The site on this target poses a mixed chemical problem. Apolar and aromatic side chains on neighboring strands offer a surface to bury, yet charged residues, two arginines and a glutamate, sit close by and need suitable partners. A binder has to cover the first without leaving the second unsatisfied. The target is protein ApaG from Gammaproteobacteria, and the binder is a nanobody that meets it mainly through its first and third binding loops (CDR1 and CDR3), with a smaller part for the second (CDR2). Structures and changes in binding alike are predictions from a computational model; nothing here is measured.

Target sequence: MDSADKVFVHVMPHYMAEESNADKNRYVFSYTVSITNETEQPVQLMSRHWIITNGETLATQEVRGDGVVGQQPIIQPGDSYTYTSGTVMEAPVGTMHGRYTMLDQDGEFFDVSIPVFTLAVTNSVH

Starting nanobody sequence: QVQLVESGGGLVQAEGSLRLSCLVSGDAFSLFDNGWYRQAPGKQREFVARIGYDGSIVYADSVRGRFTISKDNSKKTLYLQMGSLQPEDTAVYYCRLDMDQDYWGQGTQVTVSS

In silico complex, binder last:
Amino acid sequence: MDSADKVFVHVMPHYMAEESNADKNRYVFSYTVSITNETEQPVQLMSRHWIITNGETLATQEVRGDGVVGQQPIIQPGDSYTYTSGTVMEAPVGTMHGRYTMLDQDGEFFDVSIPVFTLAVTNSVH
Amino acid sequence: QVQLVESGGGLVQAEGSLRLSCLVSGDAFSLFDNGWYRQAPGKQREFVARIGYDGSIVYADSVRGRFTISKDNSKKTLYLQMGSLQPEDTAVYYCRLDMDQDYWGQGTQVTVSS
């Protein structure tokens, strides 16, 4: 049975107008990620893989790295892990998606998909 | 496109003080967690301190009470005030910015003599 079906990822993006410079095509977004472990064992987040798409040019960029925000958290059964990070885009709209590579207590690696979300400049900022 | 440049390292006597600076180029400095790491000869790079975009601060136990992390968003500069320095603090000190990618500086050498 694949543990990936019981680890859930939710992402809330936010445009950071004060940190951006539209005259230079620099658009800064934060994203807050919540990862919920509904399996019956601890899972550890080992690495991330992002696919970032510029919504104007359709060019893509891939980013890979160990952990998230400098950590490889162990998420207990029934618990969630939440973090905030960000990206700089050269367009006011685009998308992100990807995957986390997790490690279970039996030493088996498995991937958890990060659902696609939109990065967009809006007129309403809260 | 993001560049981090450390300065302020050097040779200092035990119990002395140094202030490290990290200038961050680019338009992303104030948004995300910024931190200091260090690597002594023959050892793995280790965490020293971080300051979050919300102002939260975390120190490694080995430096708590002796080091102070701060930042100046207008100057896009991260600081590490190091006091009560000991020979064990001898290392190359790196600043780091945590975003979608991991960004690192080139490092600045701190040497503490007895």

Residues are numbered sequentially along each chain, not by an antibody scheme. In the starting model, binder Asp27 and Asp102 form salt bridges with target Arg26 and Arg48. Between them, binder Phe32 packs on Val28, Ser30, Ser85 and Gly86 of the target, while CDR3 residues 98 to 101 run along Val69, Ser85, Gly86, Thr87, Ile52 and Val63.

## Mutant 1: positions 32, 98 and 101

This mutant carries lysine in place of Phe32, lysine in place of Asp98 and glutamate in place of Gln101. Together, the replacements are predicted to weaken affinity for the target severely, and the starting design remains the best design so far. Originally Phe32 packs on the strand surface, Asp98 on target Val69 and Gln101 on target Val63. The model places none of the three new side chains reliably. A likely factor is the charge that lysine brings where an aromatic ring was buried, though the three effects cannot be separated.

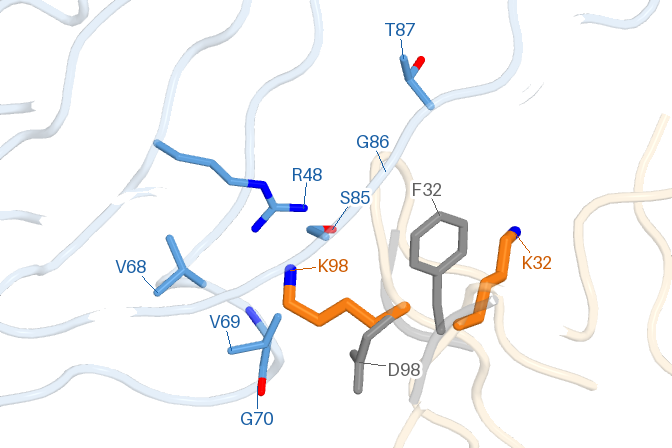
Lysine in place of Phe32 and of Asp98, laid onto the earlier pose near target Val69, Ser85, Gly86 and Thr87, with the old side chains gray, the new ones orange and the target's residues blue. The close-ups each come from a single predicted structure, whose polar contacts are dashed; the discussion ignores those that don't recur across predictions.

## Mutant 2: positions 28 and 101

Here lysine stands in place of Ala28 and tryptophan in place of Gln101. Relative to the best design so far, the pair is predicted to disfavor complex formation strongly, and it is not carried forward. Ala28 only grazes target Val88, whereas Gln101 packs on target Val63. With both replaced, the predicted pose is too uncertain to read new contacts from. Both new side chains are much larger than the old, so crowding is a possible cause, but neither can be singled out.

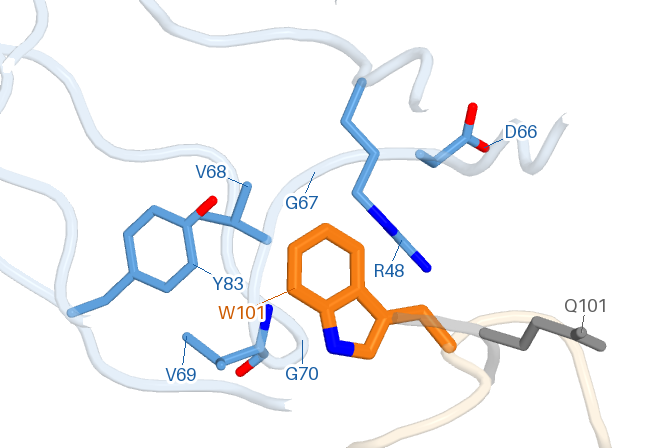
Tryptophan in place of Gln101, laid onto the earlier pose near target Arg48, Asp66, Val69 and Tyr83.

## Mutant 3: position 100

The single replacement is valine in place of Asp100. Relative to the best design so far, it is predicted not to alter the association with the target appreciably, and the earlier design is kept. The backbone of residue 100 still hydrogen-bonds to target Arg48 and Gly86. Asp100's hydrogen bond to target Thr87 disappears, while valine packs on Tyr31, Trp50, Ile52, Val63 and Thr87. The gain in apolar contact probably offsets the lost polar one.

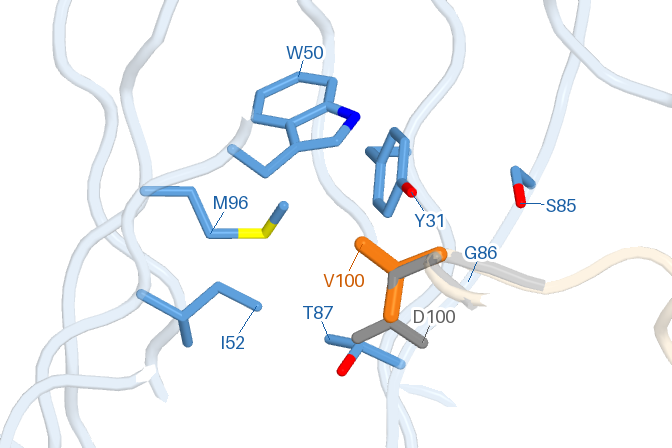
Valine in place of Asp100, among target Tyr31, Trp50, Ile52, Thr87 and Met96.

## Mutant 4: positions 27, 99 and 102

This mutant combines leucine in place of Asp27, glutamine in place of Met99 and isoleucine in place of Asp102. The set is predicted to weaken affinity for the target severely, so the best design so far stands. Asp27 and Asp102 hold target Arg26 and Arg48 in salt bridges, and Met99 packs on Gly86 and Thr87. The new arrangement is not modelled with confidence. Leucine and isoleucine cannot form salt bridges, which may explain much of the loss; the share due to glutamine is unknown.

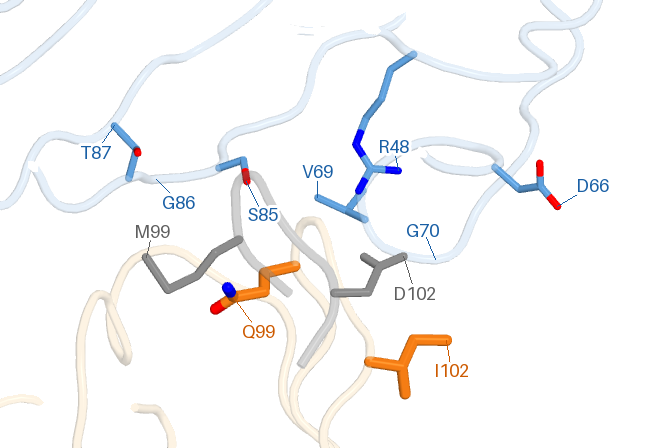
Glutamine in place of Met99 and isoleucine in place of Asp102, near target Arg48, Val69, Ser85, Gly86 and Thr87.

## Mutant 5: position 102

Threonine in place of Asp102 is tested alone. Relative to the best design so far, it is predicted to favor complex formation plainly, and it becomes the new best. The salt bridge with target Arg48 gives way to a hydrogen bond with the same arginine. Why the exchange helps is not evident from the contacts, but it suggests that Arg48 needs a polar partner more than a charged one.

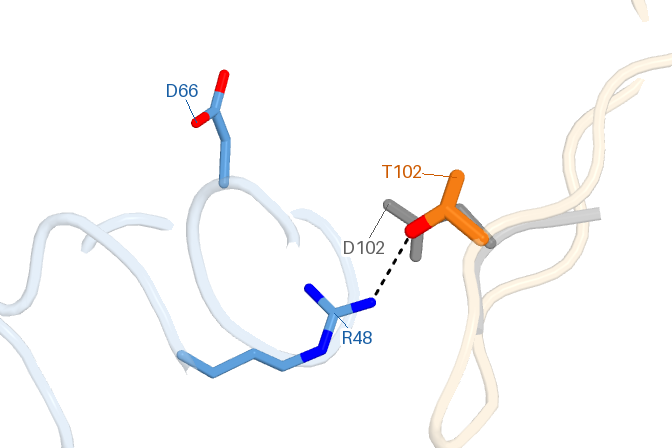
Threonine in place of Asp102, facing target Arg48 and Asp66.

## Mutant 6: position 100

With Thr102 in place, asparagine now replaces Asp100. Relative to the best design so far, this is predicted to weaken the association with the target, and the replacement is dropped. Asparagine keeps the backbone hydrogen bonds to target Arg48 and Gly86 and the hydrogen bond to Thr87, but no longer packs on Ile52. Elsewhere, binder Leu31 loses its contact with Glu19, and Phe32 loses Ser85 and Gly86. The thinner packing is the probable reason.

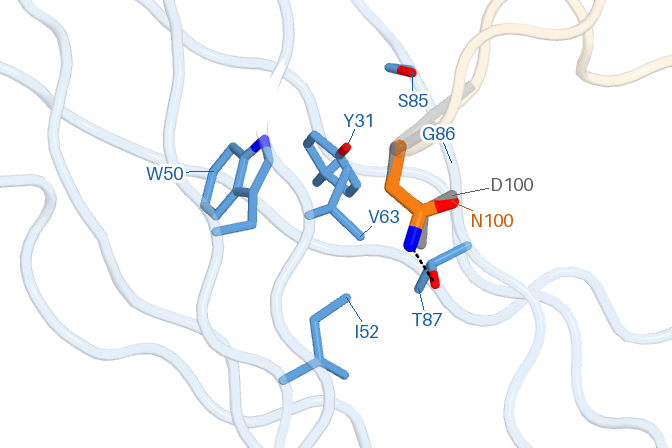
Asparagine in place of Asp100, near target Trp50, Ile52, Val63, Gly86 and Thr87.

## Mutant 7: positions 30, 96 and 98

The replacements are arginine in place of Ser30, lysine in place of Arg96 and serine in place of Asp98. They are jointly predicted to weaken affinity for the target, and the best design so far is retained. Arg30 packs on target Glu19, which Ser30 merely brushes, but binder Leu31 gives up its own contact there. Lys96 loses a marginal touch on Gly70, and Ser98 no longer reaches Val69. The shorter side chain at 98 may matter, although the mutant does not isolate it.

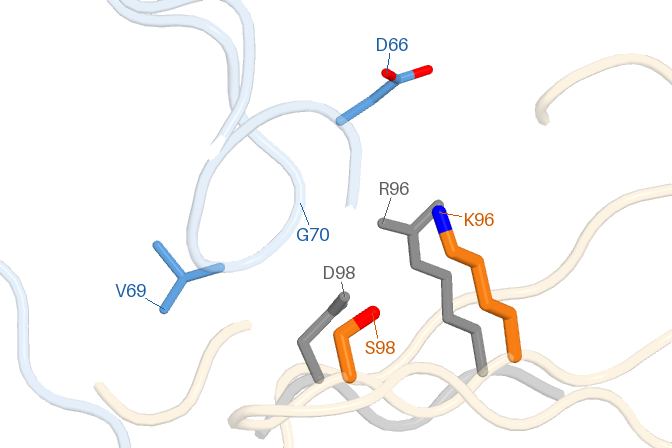
Serine in place of Asp98 and lysine in place of Arg96, near target Asp66, Val69 and Gly70.

## Mutant 8: position 57

Leucine takes the place of Ile57 in CDR2. Relative to the best design so far, it is predicted to leave complex formation essentially unaffected, and it is not adopted. Neither side chain makes a lasting contact with the target, and the exchange is between apolar residues of equal size, so a small effect is unsurprising. The one recorded change is the loss of packing between binder Leu31 and target Glu19.

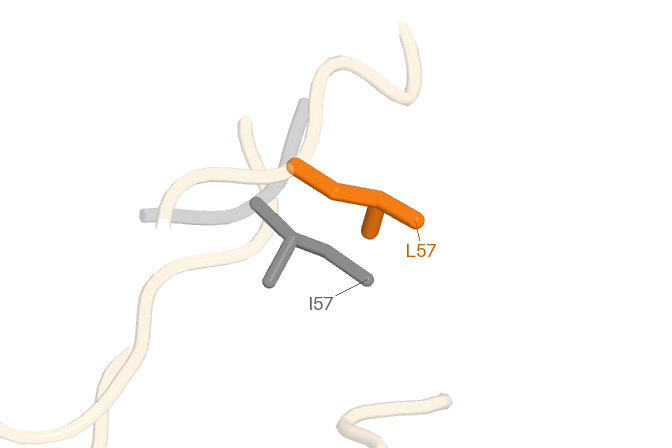
Leucine in place of Ile57, with no target residue close enough to be drawn.

## Mutant 9: positions 33, 53 and 100

This mutant joins glutamine in place of Asp33, histidine in place of Tyr53 and valine in place of Asp100. Relative to the best design so far, the trio is predicted to strengthen the association with the target plainly, and it becomes the new best. Gln33 still packs on target Val69 and adds a hydrogen bond to that residue's backbone. His53 keeps the packing on Thr84. Val100 keeps its backbone hydrogen bonds and packs on Trp50, Ile52, Val63 and Thr87, and binder Arg50 gains a hydrogen bond to Gln71. Better apolar burial and the new hydrogen bonds may both contribute. Valine at 100 was neutral alone, but with Asp102 still present, so the gain cannot be assigned.

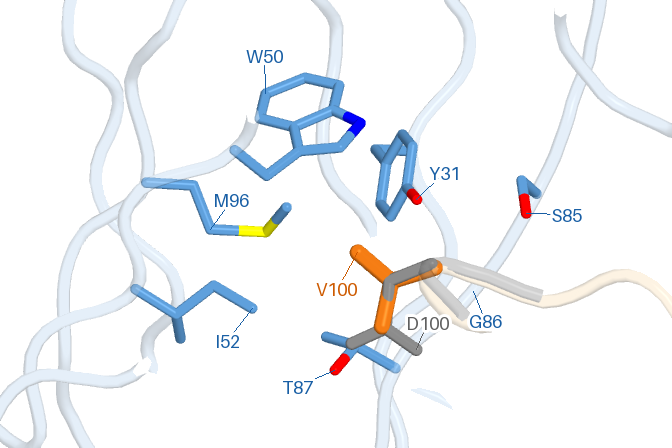
Valine in place of Asp100, among target Tyr31, Trp50, Ile52, Thr87 and Met96.

## Mutant 10: position 52

Tyrosine replaces Gly52 in CDR2. It is predicted to weaken affinity for the target, and the best design so far is unchanged. Gly52 touches nothing on the target; Tyr52 packs on and hydrogen-bonds to target Gln71, and binder Gln33 gains a hydrogen bond to the backbone of Thr84. In exchange, binder Arg50 loses its hydrogen bond to Gln71, and Phe32 its packing on Ser85 and Gly86. The bulky ring seems to win local contacts at the expense of others.

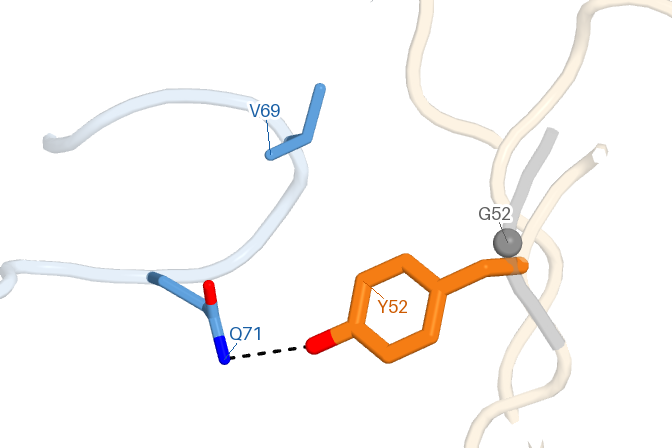
Tyrosine in place of Gly52, beside target Val69 and Gln71.

## Mutant 11: positions 31 and 102

Isoleucine in place of Leu31 is paired with proline in place of Thr102. Relative to the best design so far, the pair is predicted to disfavor complex formation strongly, and neither is kept. Ile31 holds on to target Met16 and Glu19 and adds Val28. Pro102, however, hardly meets Arg48, where Thr102 makes a hydrogen bond. Proline's side chain has no polar group to replace it, which makes position 102 the likelier source of the loss.

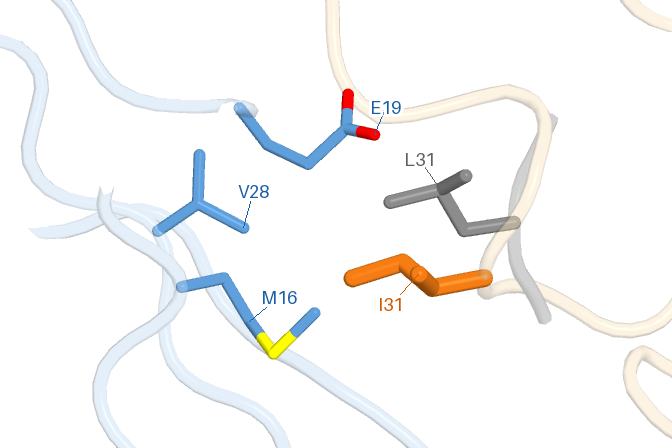
Isoleucine in place of Leu31, near target Met16, Glu19 and Val28.

## Mutant 12: positions 28, 52 and 58

Glycine in place of Ala28, tyrosine in place of Gly52 and glutamate in place of Val58 are combined. Relative to the best design so far, they are predicted to weaken the association with the target, and the set is rejected. Position 28 has no lasting contact before or after. Tyr52 again hydrogen-bonds to target Gln71 and Glu58 skims it, while binder Arg50 loses both its packing and its hydrogen bond there. As in the previous mutant with Tyr52, competition for Gln71 is a plausible cause.

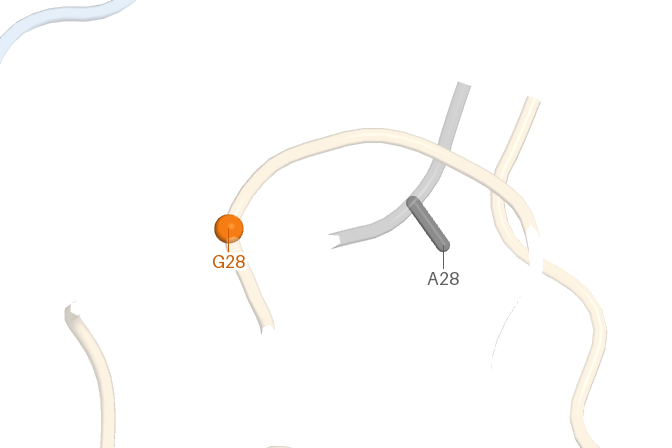
Glycine in place of Ala28, with the old binder laid onto the new pose and no target residue close enough to be drawn.

## Mutant 13: positions 32 and 101

Threonine in place of Phe32 comes with lysine in place of Gln101. The two are predicted to weaken affinity for the target, and the best design so far stays. Phe32 packs on target Met16, Ser85 and Gly86; Thr32 holds none of them. Lys101 still packs on Val63, but binder Arg50 loses its hydrogen bond to Gln71. The missing aromatic bulk at 32 is the likelier reason, though lysine may add to it.

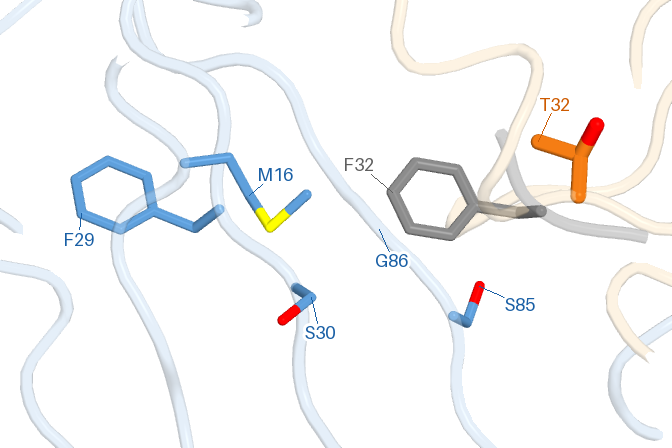
Threonine in place of Phe32, near target Met16, Phe29, Ser30, Ser85 and Gly86.

## Mutant 14: position 31

Valine replaces Leu31 on its own. Relative to the best design so far, it is predicted to leave complex formation about as it was, and it is not carried forward. Both side chains pack on target Met16 and Glu19. The slightly smaller apolar group apparently serves as well.

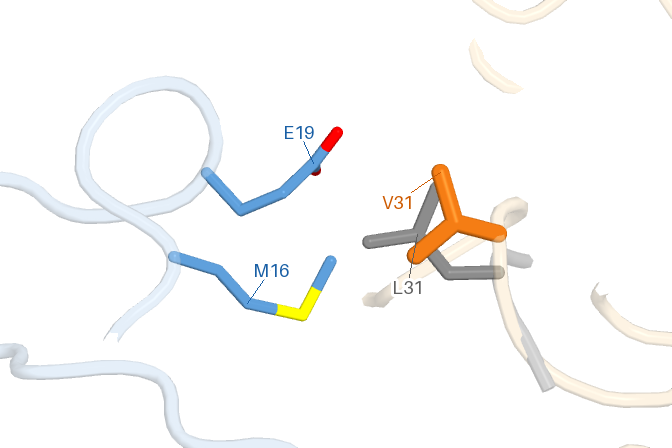
Valine in place of Leu31, against target Met16 and Glu19.

## Mutant 15: positions 28 and 31

Valine in place of Leu31 returns, now with glycine in place of Ala28. Relative to the best design so far, the pair is predicted to strengthen the association with the target plainly, and it becomes the new best. Val31 keeps Met16 and Glu19, binder Asp27 gains packing on target Val88, and Arg50 loses its hydrogen bond to Gln71. Since valine alone is neutral in the same background, the gain appears to depend on Gly28, at least alongside Val31. Gly28 itself touches nothing, so the contacts offer no firm explanation.

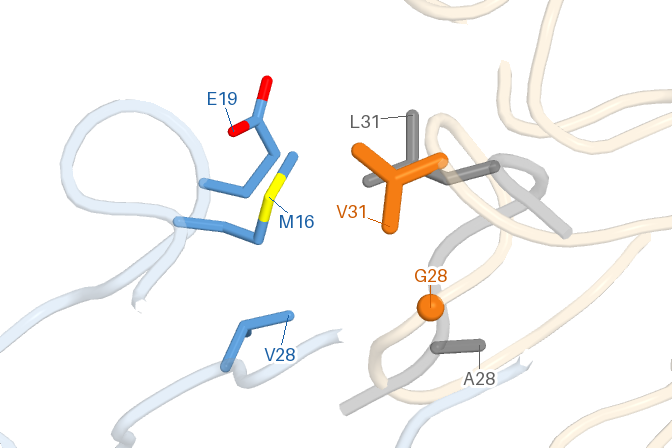
Valine in place of Leu31 and glycine in place of Ala28, near target Met16, Glu19 and Val28.

## Mutant 16: positions 34 and 57

Threonine in place of Asn34 is joined by leucine in place of Ile57. Together they are predicted to improve affinity for the target plainly, and they enter the best design so far. None of these side chains, old or new, has a lasting contact with the target, so the interface does not explain the gain. Leucine at 57 was neutral alone in an earlier background, which hints at Thr34 without proving it.

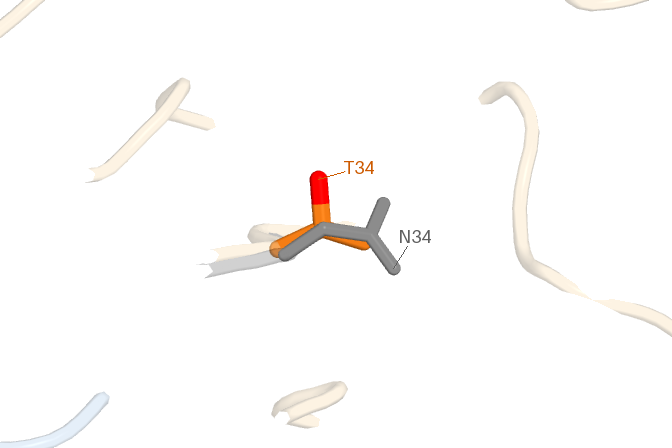
Threonine in place of Asn34, with no target residue close enough to be drawn.

## Mutant 17: positions 31, 33 and 102

The replacements are isoleucine in place of Val31, serine in place of Gln33 and proline in place of Thr102. Relative to the best design so far, they are predicted to disfavor complex formation strongly, and the previous best is kept. Ile31 preserves the contacts with target Met16 and Glu19. Ser33 loses the hydrogen bond to the backbone of Val69, and Pro102 loses the one to Arg48. These two polar losses probably matter more than the change at 31, but they are not separated.

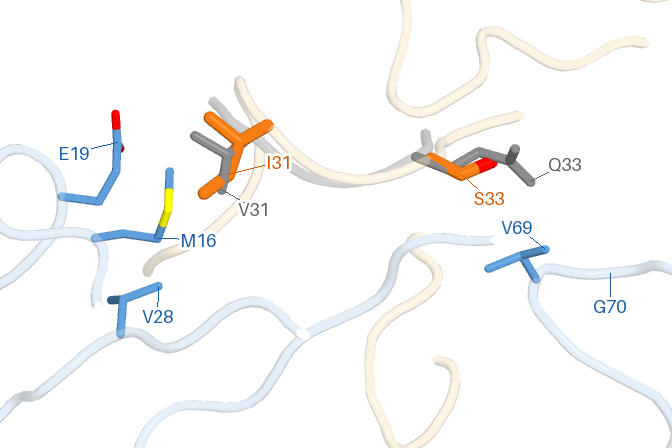
Isoleucine in place of Val31 and serine in place of Gln33, near target Met16, Glu19, Val28 and Val69.

## The final design

The mutant with Thr34 and Leu57 is the overall best, and is predicted to bind far better than the starting nanobody.

Final nanobody sequence: QVQLVESGGGLVQAEGSLRLSCLVSGDGFSVFQTGWYRQAPGKQREFVARIGHDGSLVYADSVRGRFTISKDNSKKTLYLQMGSLQPEDTAVYYCRLDMVQTYWGQGTQVTVSS

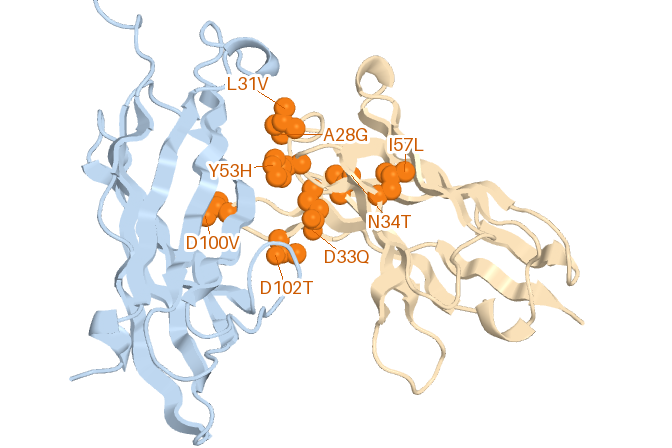
The whole final complex, with the target pale blue, the binder pale orange and the side chains that differ from the start shown as orange spheres.

## What this target favors in a binder

The predictions favor an apolar center with polar partners at its edges. At position 32, phenylalanine covers the strand surface; lysine and threonine both accompany losses, though always with other replacements. Position 31 accepts leucine or valine against Met16 and Glu19. At position 100, valine suits the pocket of Trp50, Ile52, Val63 and Thr87, aspartate does about as well in the starting design, and asparagine alone is worse.

Arg48 favors threonine at 102, the clearest single gain. Proline there appears twice in strongly weakened mutants and isoleucine once, so an apolar residue is best avoided. Asp27 is worth keeping for Arg26, and glutamine at 33 for the backbone of Val69, although the evidence for both comes from combined replacements. The same caution applies to Asp98, Met99 and Gln101, whose replacements appear only in weakened combinations.

In CDR2, glycine at 52 is preferable to tyrosine, whose new contacts with Gln71 do not pay for what is lost. Finally, glycine at 28 and perhaps threonine at 34 are favored without touching the target, a reminder that contacts alone do not account for every predicted gain.